# Shaping a nanobody against a Bradyrhizobium FHA domain-containing protein

How does a binder cover exposed aromatic rings while also satisfying the charges right beside them? That is the problem posed by this site on an FHA domain-containing protein from Bradyrhizobium. Its strands display tryptophans, a tyrosine and histidines, with a run of acidic residues close by.

The target, possibly a single domain of the protein: MIKHSTDGLLFFEGREIRIAAYSVSRTHAQIHAEGMGLLPIEFYITFDGFLTVAKSRLVWRWEDDISVIFERWLDIRQRLVIEDRAGFSRTDF

The starting nanobody: QVQLQESGGGLVQAGDSLRLSCAASGRTFSTARTGWFRQAPGKEREFVAGISSRDGITHYADFVKGRFTISRDNVKNTVYLQMNSLKPEDTAVYYCAAKLYDSNGRLVYDELYWGQGTQVTVSS

In silico complex, binder last:
């Protein structure tokens, strides 16, 4: 079996859901995950164990599959340093 | 190799009906989950309707509920989208998508397979 996905976590309000993401880009991903339940319109996704986190918005959902937009990428461990330095708080990754 | 082929798109007037077809080639998908999506210029692709092969359970996006019907013909291994009472805002490229299963009923991949799309244009 050939797997074409990246493992990650989707989280909001104290819940964490293991996800498989495919077709991942800087701005979009398609995601498969079982057991998601009800999702808010906005949530967070990380692919690297919370080193970077994407604030994400739900685009569509079909059963266990969703498409998301990544609205903003956050570097959790370096955010305070980046935000203190001259007011450039956006990421241009 | 598997390909999904949409057909049945075209130019129609508001209020008309149209039936789209999605056929898989190269493999038998009697246990596939199949859905329809659409994308208008400058907009994100959006879910329209889906059907589960196991239970025949259907799901519709709120904007099309009551006007569109998804169905499956197991003999032809084809999924249809019957679109009634078409409106100009239904104008879009319509895509077929499927989750593919092997002969043991297991997912082949986590990702959806996509067709090439068929244009539907509804004039006022």
């Amino acid at each position: 079996m050939i797997k074409h996905s990246t493992d990650g976590l989707l989280f909001f309000e104290g819940r964490e859901i293991r996800i498989a993401a495919y077709s991942v880009s800087r701005t979009h991903a398609q995601i498969h995950a079982e057991g998601m339940g009800l999702l808010p319109i906005e949530f967070y996704i990380t692919f690297d164990g919370f080193l970077t986190v994407a604030k994400s918005r739900l685009v569509w959902r079909w059963e266990d599959d969703i498409s998301v937009i990544f609205e903003r990428w956050l570097d959790i461990r370096q955010r305070l340093v980046i935000e203190d330095r001259a007011g450039f708080s956006r990421t241009d990754f | 190799q598997v390909q999904l082929q949409e057909s049945g798109g075209g130019l129609v007037q508001a209020g008309d009906s149209l039936r789209l077809s999605c056929a898989a080639s190269g493999r038998t998908f009697s246990t596939a989950r199949t859905g329809w999506f659409r994308q208008a210029p400058g907009k994100e692709r959006e879910f329209v309707a889906g059907i589960s092969s196991r239970d025949g359970i259907t799901h519709y996006a709120d904007f099309v509920k009551g006007r569109f019907t998804i169905s499956r013909d197991n003999v032809k291994n084809t999924v249809y989208l019957q679109m009634n009472s078409l409106k100009p805002e239904d104008t879009a490229v319509y895509y077929c998508a499927a989750k593919l299963y092997d002969s043991n009923g297991r997912l082949v991949y986590d990702e959806l397979y996509w067709g090439q799309g068929t244009q539907v244009t509804v004039s006022s």

Nothing here is measured in an experiment; the structures and the effects on binding are computed predictions. Numbering runs sequentially along each chain and follows no antibody scheme.

In the starting model, the binder's framework residues Phe37, Phe47 and Trp114 join Leu112 of the third binding loop, CDR3, around the target's Trp60 and Trp62. Binder Arg33 and Lys99 form salt bridges with target Glu63 and Asp65, respectively, while binder Asp110 and Glu111 lie against target Tyr22. Each variant is made from the working design, the best so far, and compared with it.

## 1. Gly50Ser

What happens when Gly50Ser adds a small side chain to CDR2? The result is a large predicted loss. Glycine only grazes target Trp62, and with serine no reliable binding pose emerges. This particular sequence may accommodate the extra atoms poorly, but without a pose the cause stays uncertain.

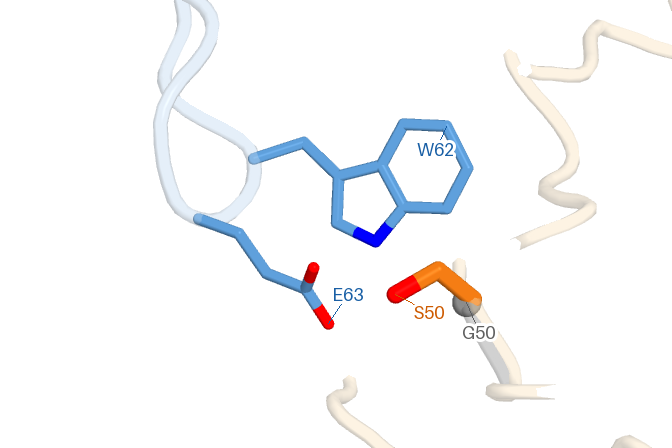
Gly50Ser laid onto the earlier pose near target Trp62 and Glu63, with the old residue gray, the new one orange and target residues blue. Throughout, dashed lines are the polar contacts of just the one model drawn; the text goes by what most predictions agree on, which may be fewer bonds.

## 2. Gly35Pro

How does CDR1 respond to Gly35Pro? This variant comes out far behind in the prediction. Gly35 makes only glancing contact with target Trp62, and the proline version cannot be placed confidently. Proline restricts the backbone and removes an amide hydrogen, so it may distort the binder beside that ring.

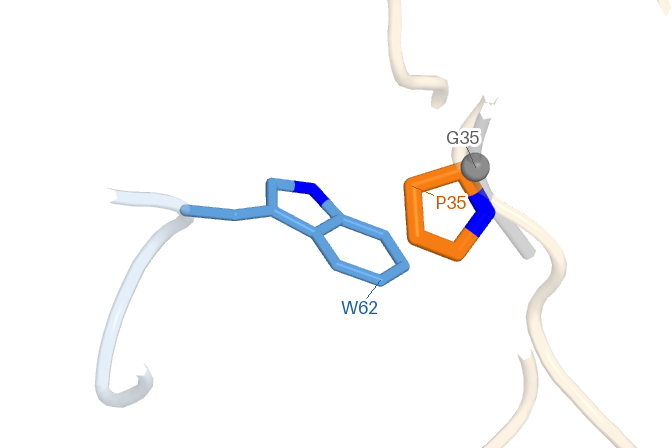
Gly35Pro laid onto the earlier pose, with target Trp62.

## 3. Leu112Trp

What does a larger, aromatic side chain do in CDR3? Leu112Trp brings a large predicted loss, and the starting sequence remains the working design. Leucine rests against target Trp60 and Trp62, whereas the variant has no dependable pose. An indole is probably too bulky for the space that leucine fills.

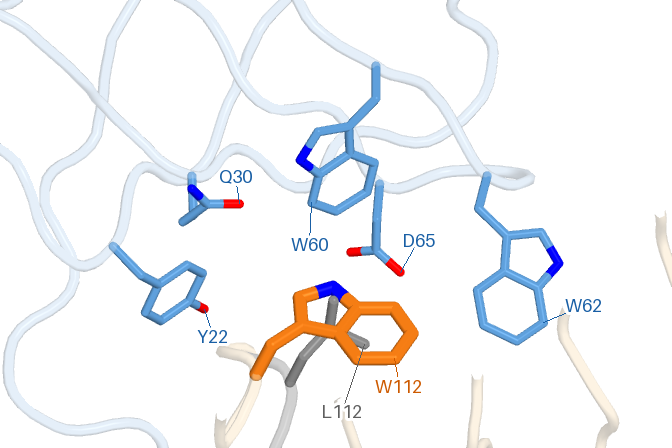
Leu112Trp with target Tyr22, Gln30, Trp60, Trp62 and Asp65.

## 4. Asp110Leu

And if Asp110Leu trades a CDR3 acid for a hydrocarbon? It gives a predicted gain and enters the working design. Aspartate lies against target Tyr22 and His32, with a backbone hydrogen bond to Tyr22. Leucine keeps the packing without that bond, while binder Lys99 now packs against target Asp65 and binder Leu107 against target His32. One plausible benefit is that a carboxylate no longer has to shed water to sit beside the rings.

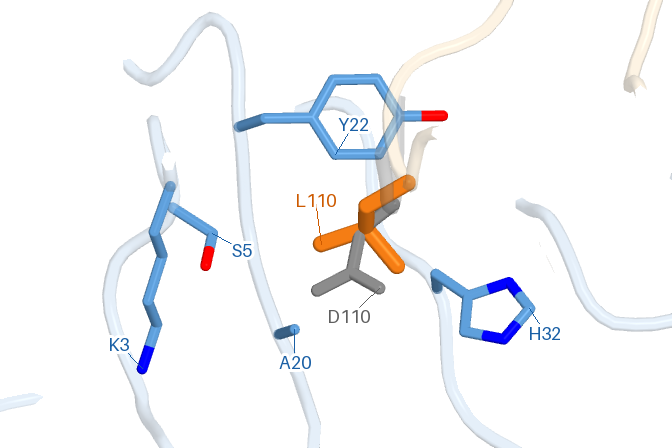
Asp110Leu with target Lys3, Ser5, Ala20, Tyr22 and His32.

## 5. Lys99His

How does histidine compare with lysine in CDR3? Lys99His falls far behind in the prediction. Lysine lies along target Asp65 and forms a salt bridge with it; the variant finds no convincing pose. Histidine is shorter and mostly uncharged at neutral pH, so it probably cannot maintain that pairing.

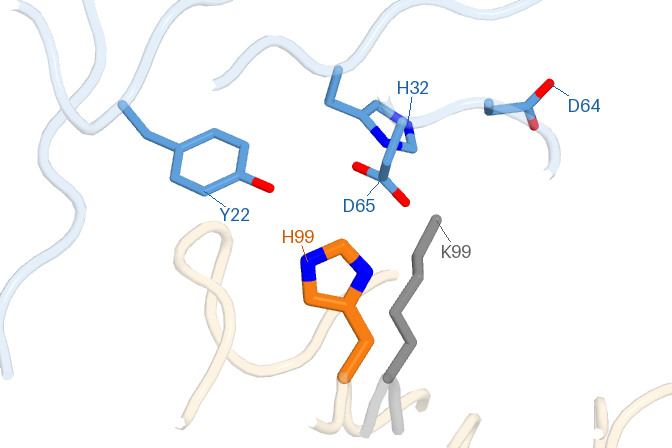
Lys99His with target Tyr22, His32, Asp64 and Asp65.

## 6. Tyr109Arg

What follows when Tyr109Arg puts a positive charge in CDR3? The variant comes out ahead in the prediction and becomes the working design. Tyrosine only brushes target Ile2 and His4, and arginine has no lasting target contact.

Elsewhere, binder Arg33 gains a hydrogen bond to the backbone of target Trp62, and binder Ala97 and Leu112 settle against target Trp62 and Asp65, respectively. Binder Leu110 loses its packing with target Tyr22. The benefit therefore seems indirect, perhaps through a reseated loop or a better charge match with the acidic patch.

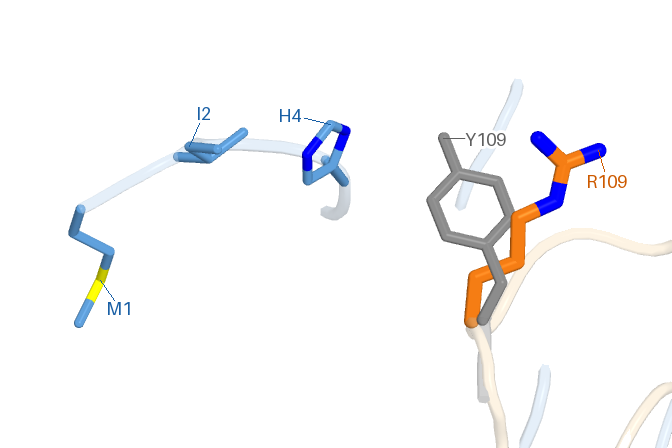
Tyr109Arg with target Met1, Ile2 and His4.

## 7. Lys99Gln

What about a neutral amide in CDR3, through Lys99Gln? The predicted loss is large. Lysine hydrogen-bonds to target His32 and both packs and pairs its charge with target Asp65, while glutamine scarcely reaches Asp65. Binder Glu44, Ala97 and Leu112 also lose their packing against target His28, Trp62 and Asp65, respectively. The salt bridge may thus help seat the wider interface.

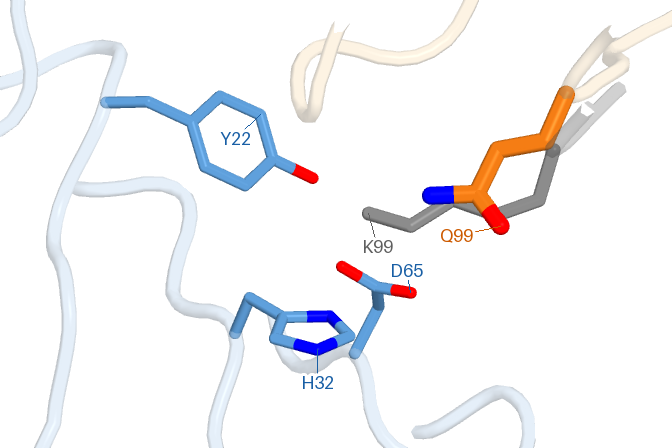
Lys99Gln with target Tyr22, His32 and Asp65.

## 8. Asp55Ser

What comes of removing a CDR2 charge with Asp55Ser? The prediction is essentially unchanged, and the mutation is not kept. Neither residue holds a steady contact with the target. A salt bridge appears between binder Glu111 and target Lys3, which shows that an added contact need not make a better design.

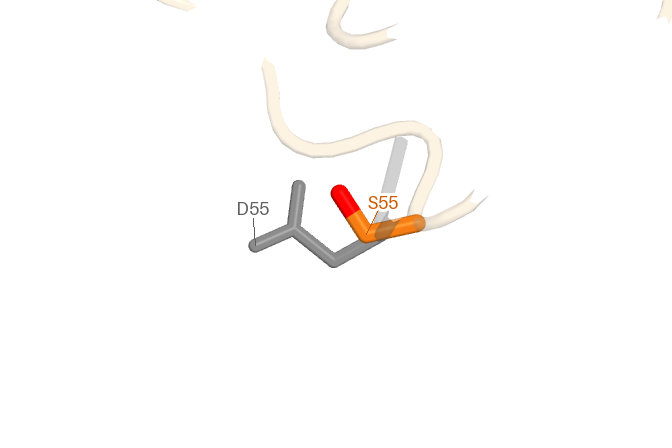
Asp55Ser, with no target residue close enough to draw.

## 9. Phe29Leu

How does the design fare when Phe29Leu removes a ring from CDR1? There is a predicted gain, and the mutation is carried forward. Neither phenylalanine nor leucine engages the target steadily, so the contacts do not explain the result. A change in the loop's own packing is one possibility.

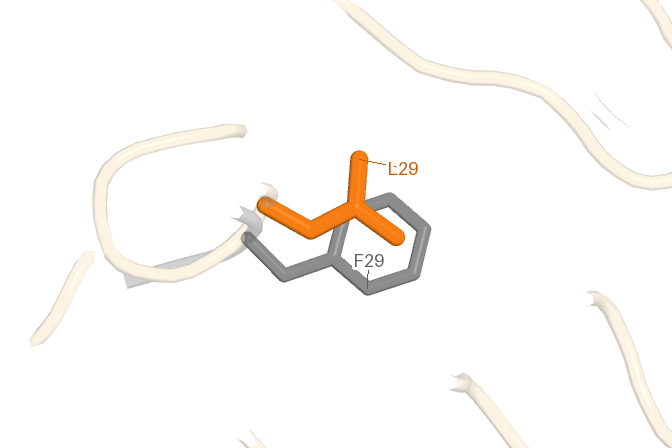
Phe29Leu, with no target residue near enough to show.

## 10. Leu107Pro

What if Leu107Pro constrains the CDR3 backbone? The variant comes out level in the prediction, so leucine stays. Its packing against target His32 dwindles to a light touch with proline, while binder Leu110 gains a backbone hydrogen bond to target Tyr22. These changes may offset each other.

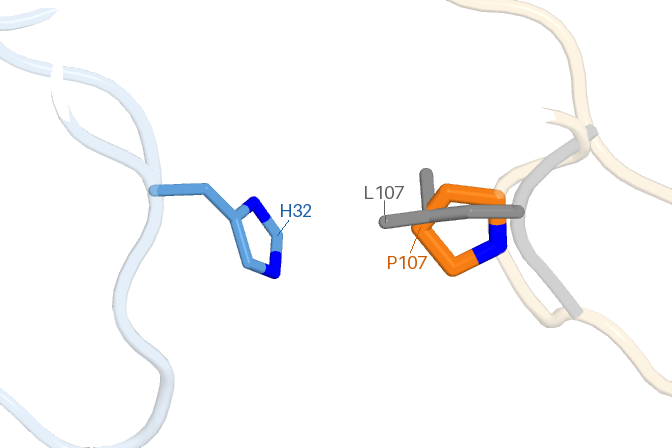
Leu107Pro with target His32.

## 11. Ala97Leu

What does extra hydrophobic bulk do at the base of CDR3? Ala97Leu produces a large predicted loss. Alanine's methyl group sits against target Trp62, and with leucine no trustworthy pose is found. The methyl probably fills the available room already, so a branched chain would crowd the ring.

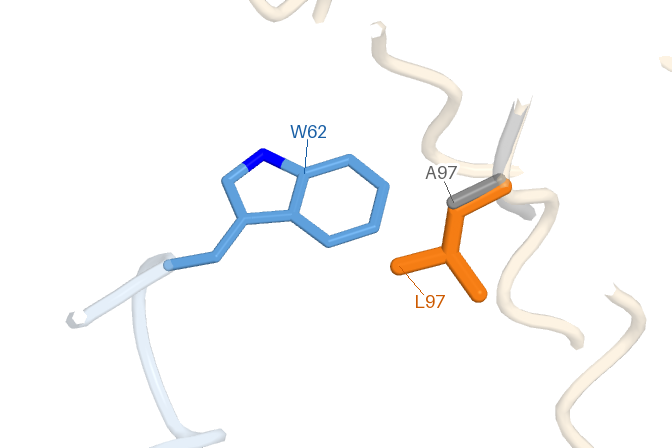
Ala97Leu laid onto the earlier pose, with target Trp62.

## 12. Glu111Val

How does another exchange of acid for hydrocarbon in CDR3, Glu111Val, turn out? It makes no appreciable predicted difference and is set aside. Both side chains lean on target Tyr22, and in the variant binder Leu112 reaches that ring too. Packing here apparently does not depend on the charge.

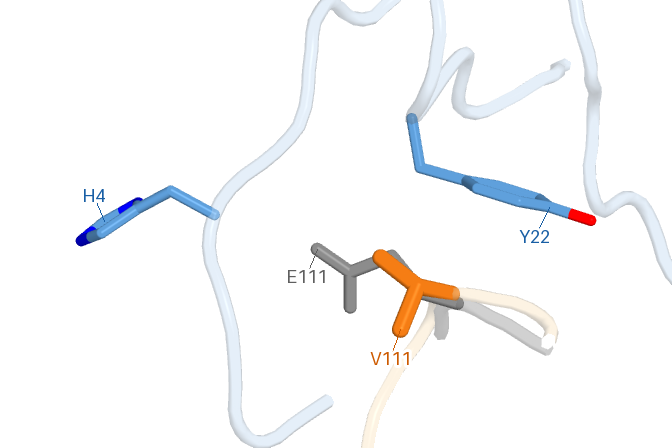
Glu111Val with target His4 and Tyr22.

## 13. Thr34Arg

What is the effect of a long, basic side chain in CDR1? Thr34Arg comes out behind in the prediction. Either residue merely skims target Trp62. Binder Arg33, however, loses its hydrogen bond to the Trp62 backbone and its salt bridge to target Asp65, and binder Ser52 loses its hydrogen bond to target Glu63.

New packing of binder Lys99 against target Trp62 and a backbone hydrogen bond from binder Leu110 to target Tyr22 seem insufficient compensation. The added arginine may unsettle its neighbor's polar network.

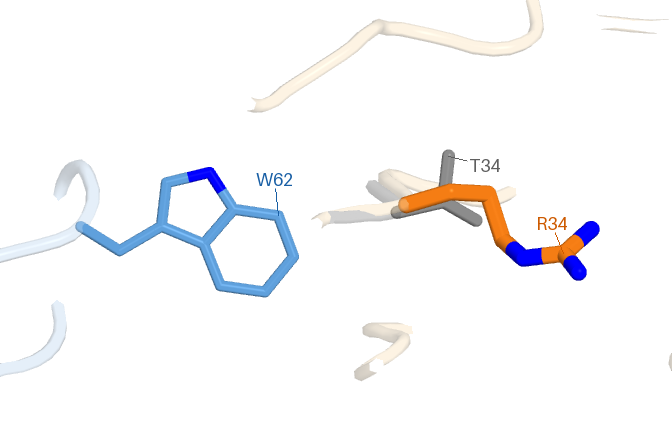
Thr34Arg with target Trp62.

## 14. Gly50Ser

What does Gly50Ser do in CDR2 of the present working design? This time the prediction holds about even, and glycine is retained. Where glycine hardly meets target Trp62, serine packs against it and forms a hydrogen bond. Binder Lys99 takes over from binder Arg33 in packing against Trp62 and bonding to its backbone. Lys99 also gains a salt bridge to target Glu63, while Arg33 loses its bridge to target Asp65.

The same mutation causes a large predicted loss in the starting sequence, so the intervening mutations may let the interface rearrange around serine.

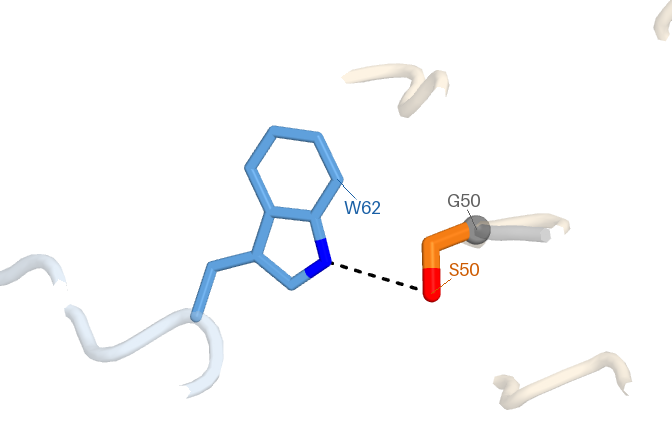
Gly50Ser with target Trp62, the old binder laid onto the new pose.

## 15. Lys99Met

What if Lys99Met keeps a long, flexible chain in CDR3 but drops the charge? A large predicted loss follows. The binder adopts a different pose, in which methionine lies against target Phe50 and lysine's contacts with target His32 and Asp65 are gone. Taken with histidine and glutamine, this suggests that the position needs positive charge as well as reach.

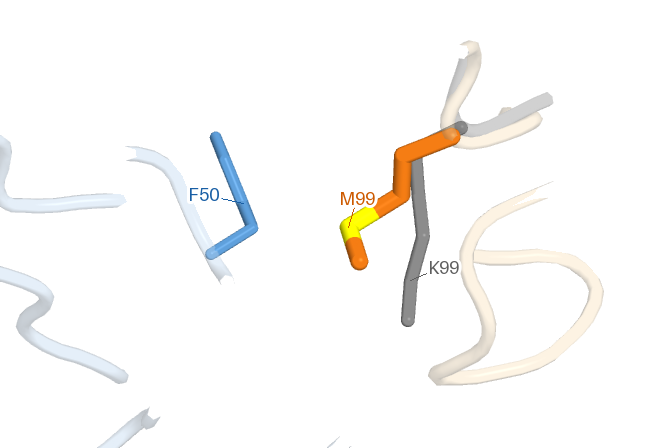
Lys99Met with target Phe50, the old binder laid onto the new pose.

## 16. Ser52Tyr

How does CDR2 take to a hydroxyl carried on a ring? Ser52Tyr registers a predicted loss. Tyrosine preserves serine's hydrogen bond to target Glu63 and adds packing there, and binder Lys99 gains packing with target Trp62 and a salt bridge to Glu63. Yet binder Arg33 gives up its packing and hydrogen bond with Trp62, along with its bridge to target Asp65. Disturbing Arg33 may cost more than the ring supplies.

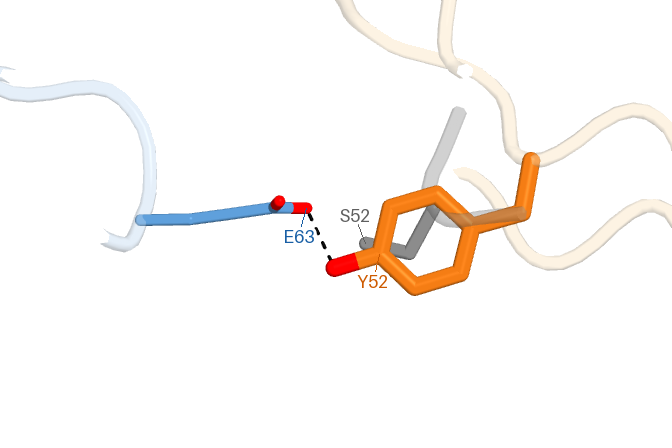
Ser52Tyr with target Glu63.

## 17. Leu110Ser

What happens when Leu110Ser makes this CDR3 position small and polar? The prediction shows neither gain nor loss to speak of, so leucine remains. Serine still lies against target Tyr22 and His32. Binder Trp114 gains a hydrogen bond to target Gln30, while binder Leu107 stops packing against His32. Since serine roughly matches leucine, the earlier gain here probably owes more to removing aspartate than to adding a hydrophobic group.

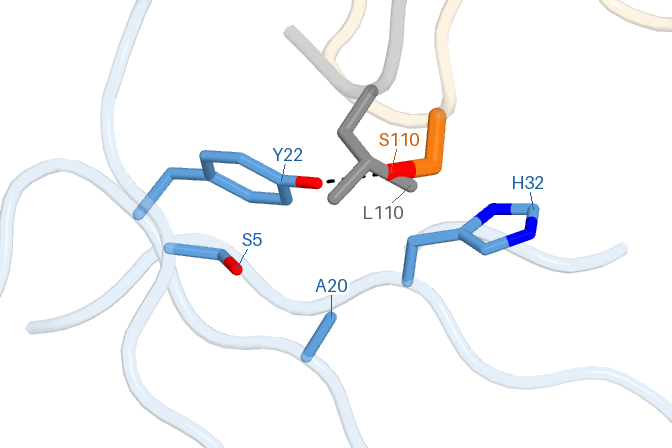
Leu110Ser with target Ser5, Ala20, Tyr22 and His32.

## What does this target want from a binder?

The best design carries Phe29Leu, Tyr109Arg and Asp110Leu. It comes out far ahead of the start in the prediction, with a confidently modelled interface.

Its sequence: QVQLQESGGGLVQAGDSLRLSCAASGRTLSTARTGWFRQAPGKEREFVAGISSRDGITHYADFVKGRFTISRDNVKNTVYLQMNSLKPEDTAVYYCAAKLYDSNGRLVRLELYWGQGTQVTVSS

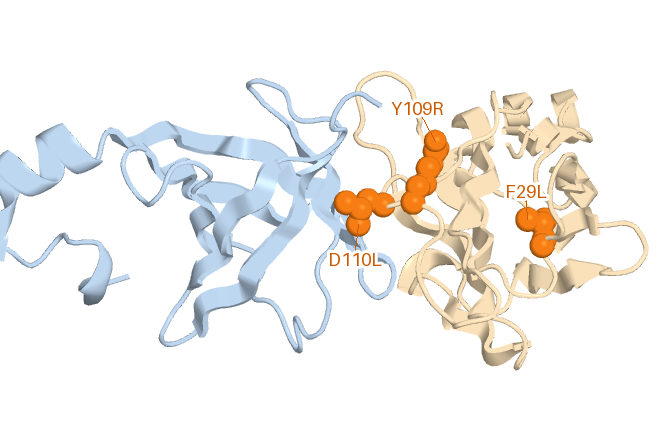
The whole final complex, with the target pale blue, the binder pale orange and side chains that differ from the start as orange spheres.

The predictions favor a close-fitting nonpolar surface around target Trp60 and Trp62, built from binder Phe37, Phe47, Ala97, Leu112 and Trp114. The framework aromatics are never varied, so their role rests on modelled contacts alone, as does that of binder Glu44 against target His28, Val59 and Ile69.

Beside the tryptophans, the predictions favor long, positive side chains facing the target's acids. Binder Lys99 pairs with target Asp65 and hydrogen-bonds to target His32, and every replacement tried brings a large predicted loss. Binder Arg33 bridges target Glu63 and Asp65, with the binder's small Ser52 also bonding to Glu63. Near target Tyr22 and His32, binder position 110 appears to prefer an uncharged residue, while 111 accepts glutamate or valine. Binder Leu29 and Arg109 are favored without any steady target contact.

On the binder, the predictions argue against added bulk at 97 and 112, proline at 35, loss of the charge at 99, and large residues at 34 or 52 that may disturb Arg33. Glycine is the safer choice at 50, where tolerance for serine depends on the rest of the sequence.